# Editing an antibody Fv against a DUF222 domain-containing protein

The target is a DUF222 domain-containing protein from Actinomycetes: MTRFGDRDRSLEELERDCWPAPLGVETRLMATARELRRKPLGGLTVEDMRLLIGQDVGLAHLLPLAVEVLRSDPLAKGDMYEGDLLSAVLTRSAEVWGESPELRREVRLIVSELAEVPPALKRQVEGFLAL

The starting Fv, numbered sequentially along its heavy (H:) and light (L:) chains, is: VH: QVQLQESGPGLVKPSQTLSLTCSFSGFSPHIENAFIGWIRQPSGKGLEWLAHIDDEDIKYYNPSLKSRLTISKDTSKNQVSLKITSVTAADTAVYFCAHLNIFKRNFSYWGQGTLVTVSS VL: DIQMTQSTSSLSASVGDRVTITCRASQSVSNILNWYQQKPGKAVKLLIYYASKLKSGVPSRFSGSGSGTDYTLTISSLQQEDFATYFCQQAYSLPLTFGQGTKLEIK

Predicted starting complex, target first:
Amino acid sequence: MTRFGDRDRSLEELERDCWPAPLGVETRLMATARELRRKPLGGLTVEDMRLLIGQDVGLAHLLPLAVEVLRSDPLAKGDMYEGDLLSAVLTRSAEVWGESPELRREVRLIVSELAEVPPALKRQVEGFLAL
Amino acid sequence: QVQLQESGPGLVKPSQTLSLTCSFSGFSPHIENAFIGWIRQPSGKGLEWLAHIDDEDIKYYNPSLKSRLTISKDTSKNQVSLKITSVTAADTAVYFCAHLNIFKRNFSYWGQGTLVTVSS
Amino acid sequence: DIQMTQSTSSLSASVGDRVTITCRASQSVSNILNWYQQKPGKAVKLLIYYASKLKSGVPSRFSGSGSGTDYTLTISSLQQEDFATYFCQQAYSLPLTFGQGTKLEIK
């Protein structure tokens, strides 16, 4: 492994950013995201990445990891449905992909090689390819 | 591909209730239950936060208008609604809905706004 | 309530200029401060969050700085598309509050 330190470190460490106390009542989503930001990157599950990516959290570090998973299992499932990680990735804004053109190309390849796009993902795939 | 679109009545008479709807899309299915807020801007004036609603239906209101505001969410339709009761000319503004990123504490995506005029 | 003040309501500049827009909070907001760009007929666009962090997709000519109560937005080399109104906003505490805006106009 040539990148030992990054996988052993958390988003909180890598971003040098400790989130302030909650702005109101902390919901389960907020508490979970805060906890996951303290977890080593190498220990994040598919569900952990799905949740964080879907909230635009840690994209610079998490999108490469998610694409790595999606290369071998494009329909990887967190806790919600088959392909829910891909769904979180596909629905990022055009600005995110403008900063990560290599990852954009890799995700285009991943979706182009799907034998059959699940109906639940069809609009999201179409929206992503239109970028 | 994230989109928010406001719809509203255009014209409302004083003392009536102003009703606004925000339709949103392009989020993953689960993020669409996340935080949507309302901000308004009177002509030539600054922006004023009105309310937001979270993924557990906890509602937050600007204290200066709290008694007149009601925010609600219909997850099945991907819609968030705002009502303002007992409107006056001071409620004439462009009304925006926006996605509140509660983790980074910013309004990350905005609609284009809808003008509401309160006039007899 | 935390009041946000942009002392300059209007500012004239030419393409290529370096422009600085200031924002003052009535109390410390601990760098939980955002900058937005507004153009007529268009959705408001987030530029900067946490005082200095650039939103994904925003050109690098935009930067933010400051701490405590005093914050600035800088455009290092003004482009034609940058003529707009700019708002600061604190998200340190409720109610969320905005500055009144600074309109950047062609000189």

The structures and binding changes described here all come from computational prediction, not from measurement.

1. The predicted effect of H:F27Y and H:I31R on binding is neutral, so the starting design remains the template for further edits. In CDR-H1, H:F27 grazes target T91, whereas the tyrosine finds no steady partner, and the arginine only brushes target G54, where the isoleucine packed. H:I102 also loses its packing on target L23, and H:K104 its hydrogen bond to the target D56 backbone, at no apparent net cost.

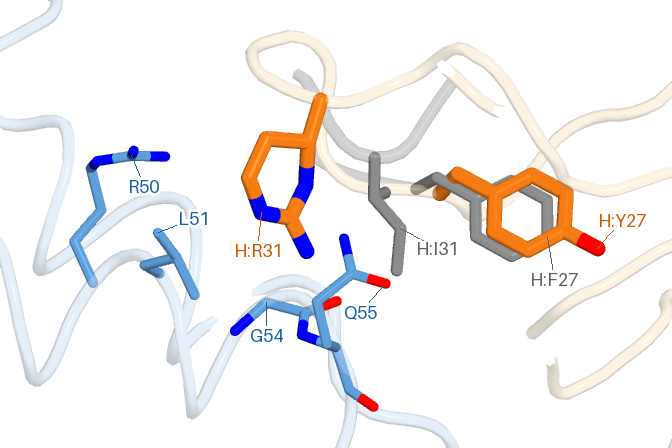
H:I31R and H:F27Y are shown near target R50, L51, G54 and Q55, with old side chains gray, new ones orange and target residues blue. Throughout, dashed lines are the polar contacts of just the one model drawn; a bond that most other predictions lack is treated as absent in the text.

2. The binder bearing H:H30L and H:N33D is predicted to outperform the template, and replaces it. In CDR-H1, the leucine gives up the histidine's hydrogen bond to target R50 but stays against target M80, a natural hydrophobic partner. The aspartate rests on target L29, where the asparagine had no steady contact. Either edit could account for the gain.

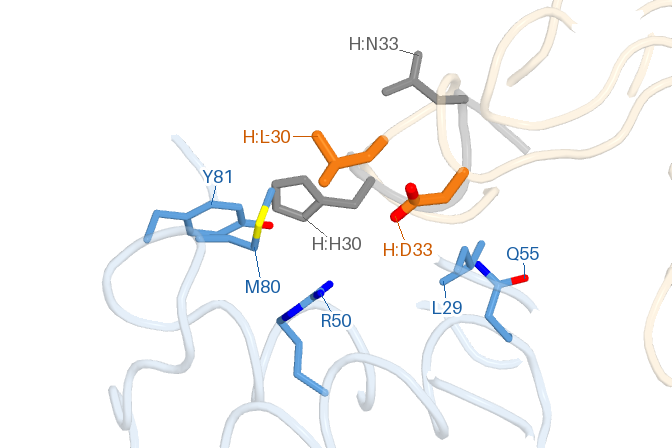
H:H30L and H:N33D are shown with target L29, R50, Q55, M80 and Y81.

3. The computed verdict on H:S28G and L:S56L is improved binding, and both are carried forward. In CDR-L2, hydrogen bonds from L:S56 and the neighboring L:G57 backbone to target E99 give way to leucine packing across target E95, V96 and E99. Valine and the glutamates' carbon stems plausibly offer a nonpolar surface. In CDR-H1, glycine touches the target only lightly, as serine did, but adjacent H:P29 gains packing on target D84, so either loop may contribute.

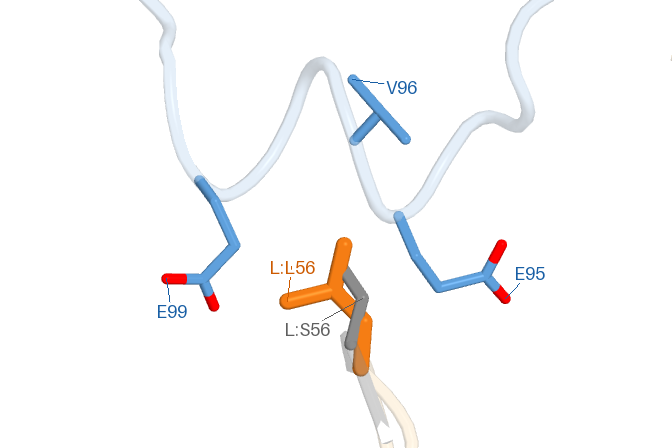
L:S56L is shown with target E95, V96 and E99.

4. The modelled effect of L:A91L on binding is positive, and the edit joins the template. This CDR-L3 position only grazes target L23 before and after. A larger hydrophobe may support the surrounding loops, but the contacts do not explain the gain.

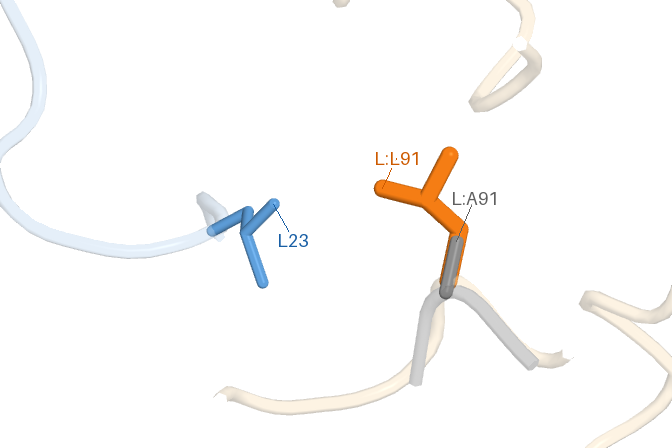
L:A91L is shown beside target L23.

5. The binder bearing H:S108D and L:L94F is expected to perform like the template, which stays. In CDR-L3, phenylalanine covers target L23 as leucine did. In CDR-H3, a serine with no steady contact becomes a negative charge near target D56, and H:Q1 loses hydrogen bonds to the backbone of target L90 and T91. These changes appear minor or offsetting.

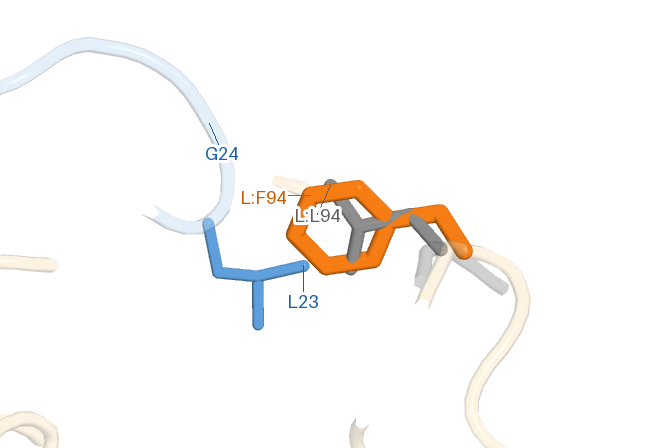
L:L94F is shown with target L23 and G24.

6. The predicted verdict on H:G28H and H:R105W is greatly reduced binding. In CDR-H3, H:R105 hydrogen-bonds to the target A21 backbone and lies against target L23; tryptophan trades both for packing on target W19 and P20. The CDR-H1 histidine merely skims target T91 and R92, while H:Q1 loses its bonds to the backbone of target L90, T91 and R92. Losing the arginine is a plausible cause, though not an isolated one.

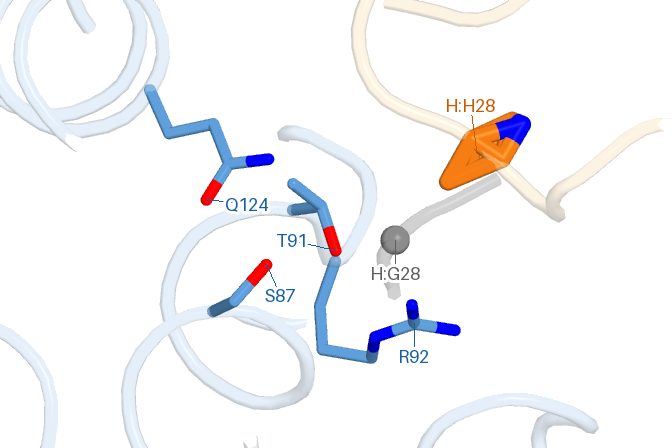
H:G28H is shown with target S87, T91, R92 and Q124.

7. The computed effect of H:L30Y on binding is negative. The template's CDR-H1 leucine now lies against both target R50 and M80, whereas tyrosine keeps only M80. A compact aliphatic side chain seems to fit here better than a long aromatic one.

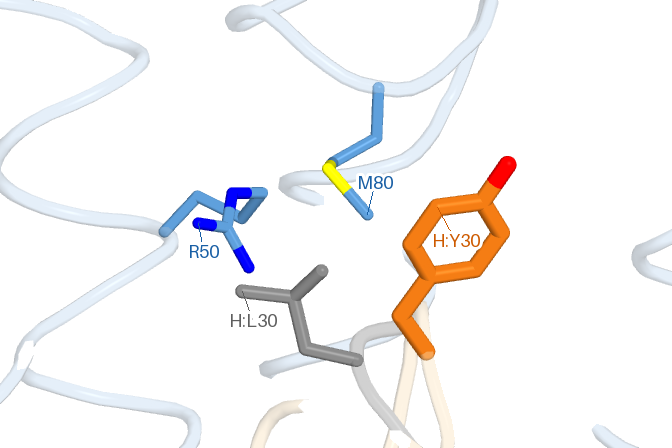
H:L30Y is shown with target R50 and M80.

8. The binder bearing L:L94M is predicted to match the template, and the edit is not kept. Methionine sits against target L23 just as leucine and phenylalanine do, suggesting that this CDR-L3 site accepts hydrophobes of various shapes.

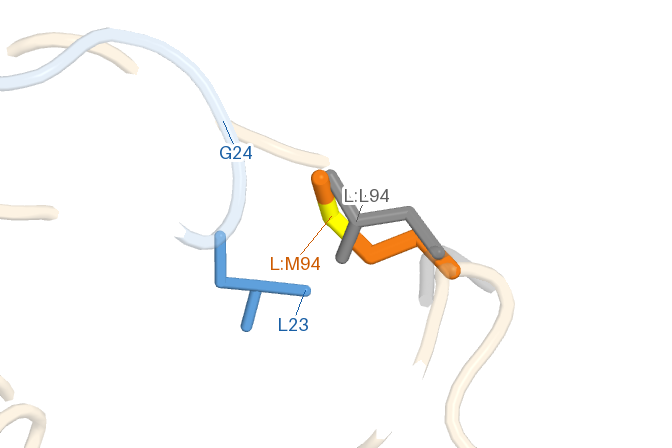
L:L94M is shown with target L23 and G24.

9. The modelled verdict on H:F103M is sharply reduced binding. This CDR-H3 phenylalanine nestles among target W19, M30, A33, Q55 and V57. Methionine keeps most of these partners, losing V57 and picking up target L29, while H:R105 gains packing on target P20. Such a modest reshuffle hardly explains so large a drop; the mostly hydrophobic pocket probably prefers a broad, rigid ring to a flexible chain.

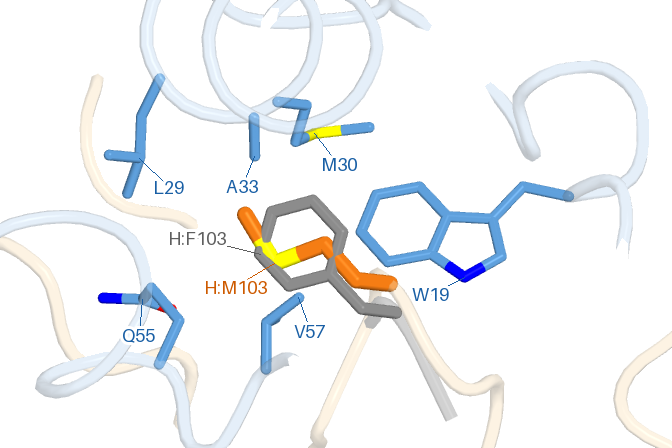
H:F103M is shown among target W19, L29, M30, A33, Q55 and V57.

10. The predicted effect of H:I58E and L:Y92P on binding is strongly negative. In CDR-H2, isoleucine makes a hydrophobic contact with target V25, while glutamate finds no steady partner. In CDR-L3, proline brushes target L23 as tyrosine did, but could strain the loop. H:R105 also comes off target L23 and sits near the like charge of target R34. The blame cannot be apportioned between the edits.

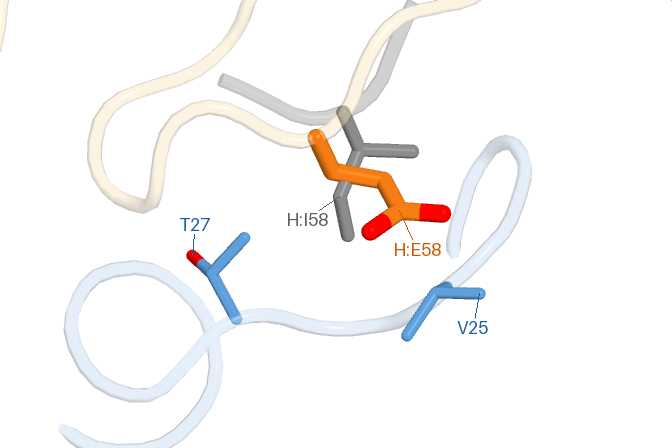
H:I58E is shown with target V25 and T27.

11. The binder bearing H:R105G and L:L56S is expected to fall far below the template. Glycine abandons the arginine's contacts with target A21 and L23 and only grazes target P20. The light-chain reversion swaps leucine's packing for the earlier hydrogen bonds to target E99. New packing of H:Y109 on target S93 and L:Y50 on target C18 does not compensate. Suspicion again falls on losing H:R105, but the reversion may also hurt.

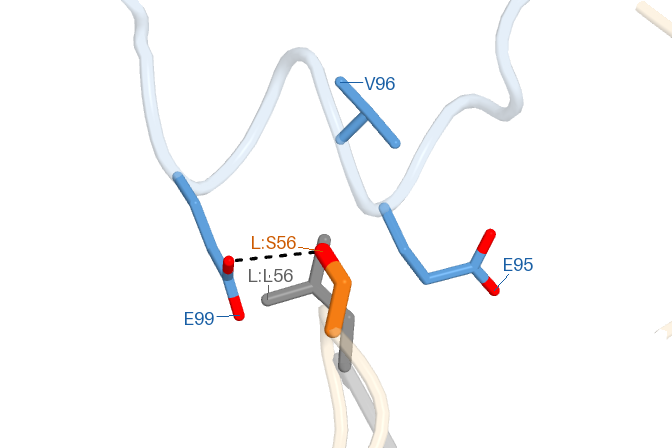
L:L56S is shown with target E95, V96 and E99.

12. The computed verdict on H:G28S and H:D54L is much weaker binding. The restored serine hydrogen-bonds to target S87, the CDR-H2 leucine settles on target T27 and M30 where aspartate made only glancing contact, and H:F35 gains target L29. However, H:D55 loses its hydrogen bond and packing with target T27, and H:Q1 its bond to target L90. Dislodging H:D55 may outweigh all the new contacts.

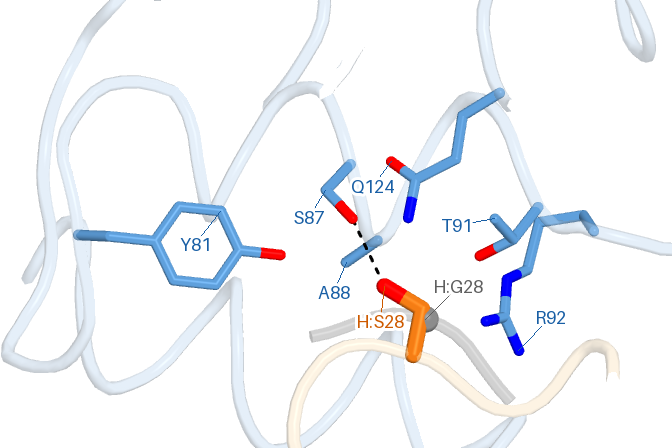
H:G28S is shown with target Y81, S87, A88, T91, R92 and Q124.

13. The modelled effect of L:L91I on binding is neutral, so leucine stays. Isoleucine meets target L23 more fully, to no evident benefit. Since leucine beats alanine and isoleucine matches leucine, aliphatic bulk may matter more here than direct contact.

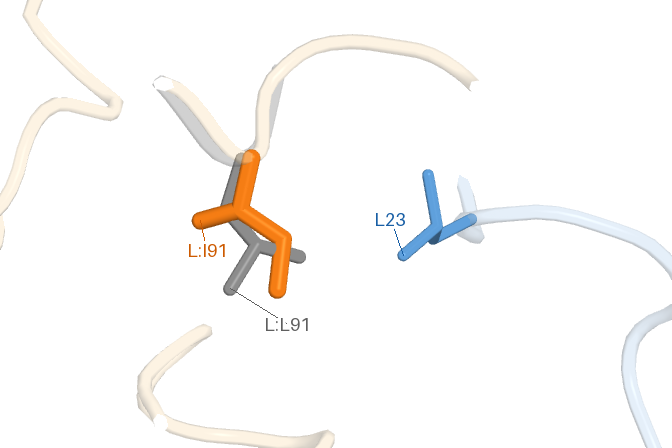
L:L91I is shown beside target L23.

14. The binder bearing H:Y60R is predicted to underperform the template by a wide margin. This CDR-H2 tyrosine lies on target G24 and hydrogen-bonds to the target V25 backbone. Arginine only skims both, and the salt bridge from H:E56 to target R28 disappears. A flat ring probably suits the backbone that glycine leaves exposed.

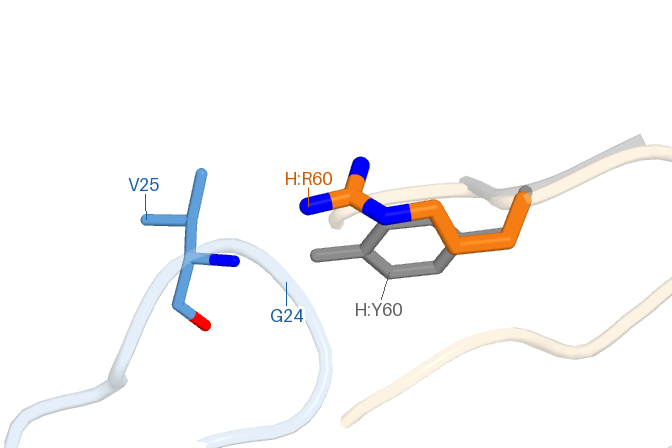
H:Y60R is shown with target G24 and V25.

15. The predicted verdict on H:I102P and L:L96F is reduced binding. In CDR-H3, isoleucine spans target L23 and M30, but proline reaches only M30. The CDR-L3 phenylalanine presses on target L23, which leucine only grazed, while L:L94 loses that contact. H:R105 and L:Y50 gain target P20, but the H:K104 bond to target D56 and the L:K53 salt bridge to target D17 are lost. Either edit could be unsettling the loops.

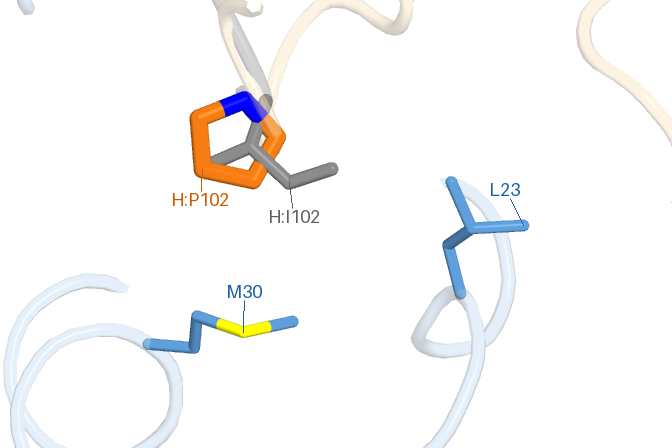
H:I102P is shown with target L23 and M30.

16. The computed effect of H:D55Y and L:I32V on binding is strongly negative. In CDR-H2, aspartate hydrogen-bonds to target T27 and fits against T27 and L29; tyrosine holds no steady contact. H:Q1 also loses its bonds to the target backbone. In CDR-L1, valine preserves isoleucine's packing on target P20, which L:Y50 now joins, so the heavy-chain edit is the likelier cause.

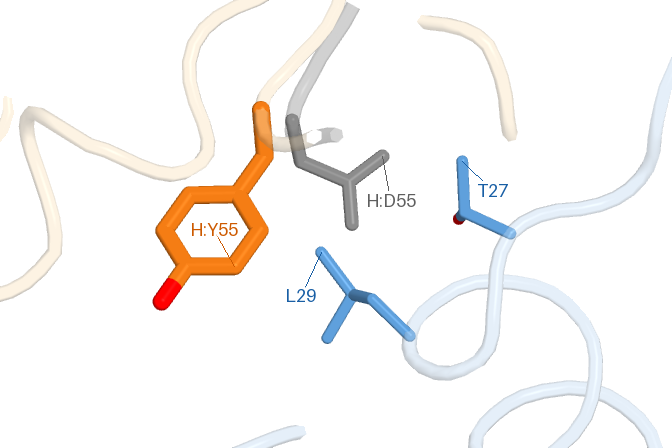
H:D55Y is shown with target T27 and L29.

17. The binder bearing H:Y60L is expected to underperform the template. Leucine keeps neither the packing on target G24 nor the hydrogen bond to target V25. It costs less than arginine, but hydrophobicity alone apparently cannot replace tyrosine's ring and hydroxyl.

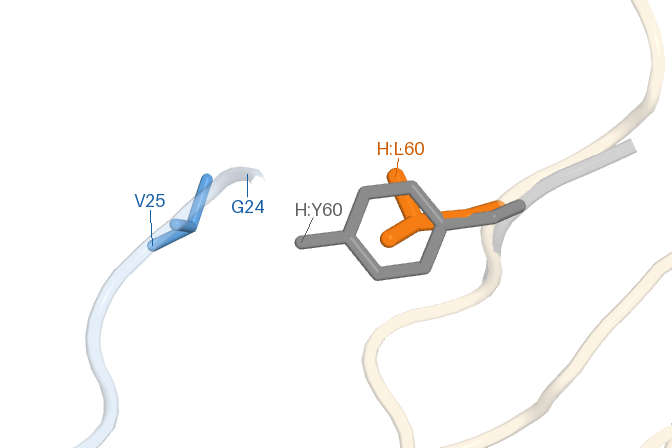
H:Y60L is shown with target G24 and V25.

The best design is the template from trial 4, carrying H:S28G, H:H30L, H:N33D, L:S56L and L:A91L. Its interface is modelled with confidence, and its predicted binding is far better than that of the starting design.

Its sequence is: VH: QVQLQESGPGLVKPSQTLSLTCSFSGFGPLIEDAFIGWIRQPSGKGLEWLAHIDDEDIKYYNPSLKSRLTISKDTSKNQVSLKITSVTAADTAVYFCAHLNIFKRNFSYWGQGTLVTVSS VL: DIQMTQSTSSLSASVGDRVTITCRASQSVSNILNWYQQKPGKAVKLLIYYASKLKLGVPSRFSGSGSGTDYTLTISSLQQEDFATYFCQQLYSLPLTFGQGTKLEIK

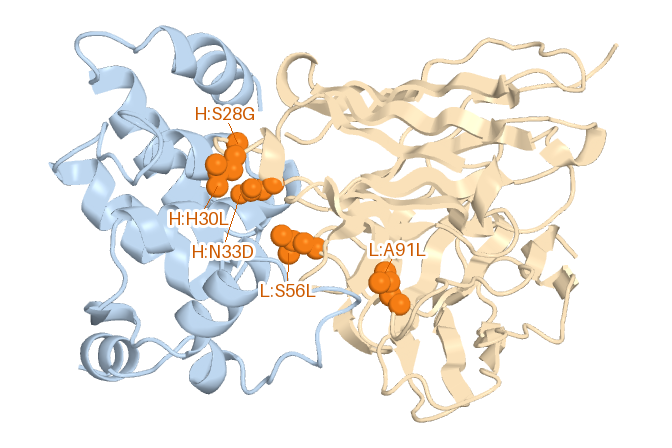
The final complex is shown with the target pale blue, the binder pale orange and the side chains that differ from the start as orange spheres.

For this target, the predictions most clearly favor two aromatic anchors: H:F103 in the pocket around target W19, M30 and V57, and H:Y60 along target G24 and V25. Single edits also support leucine at H:30, against target R50 and M80, and leucine or isoleucine at L:91. L:94 tolerates several hydrophobes against target L23.

Paired edits suggest, less firmly, keeping aspartate at H:55 for target T27, isoleucine at H:58 for target V25, isoleucine at H:102 for target L23 and M30, and arginine at H:105 for the target A21 backbone. The same caution applies to glycine at H:28, aspartate at H:33 and leucine at L:56.

The predictions disfavor replacing the anchor rings with nonaromatic chains or putting tyrosine at H:30. They probably also count against charge at H:58, bulk at H:54 or H:55, and proline at H:102 or L:92. Added packing is not expected to help when it displaces well-placed polar contacts.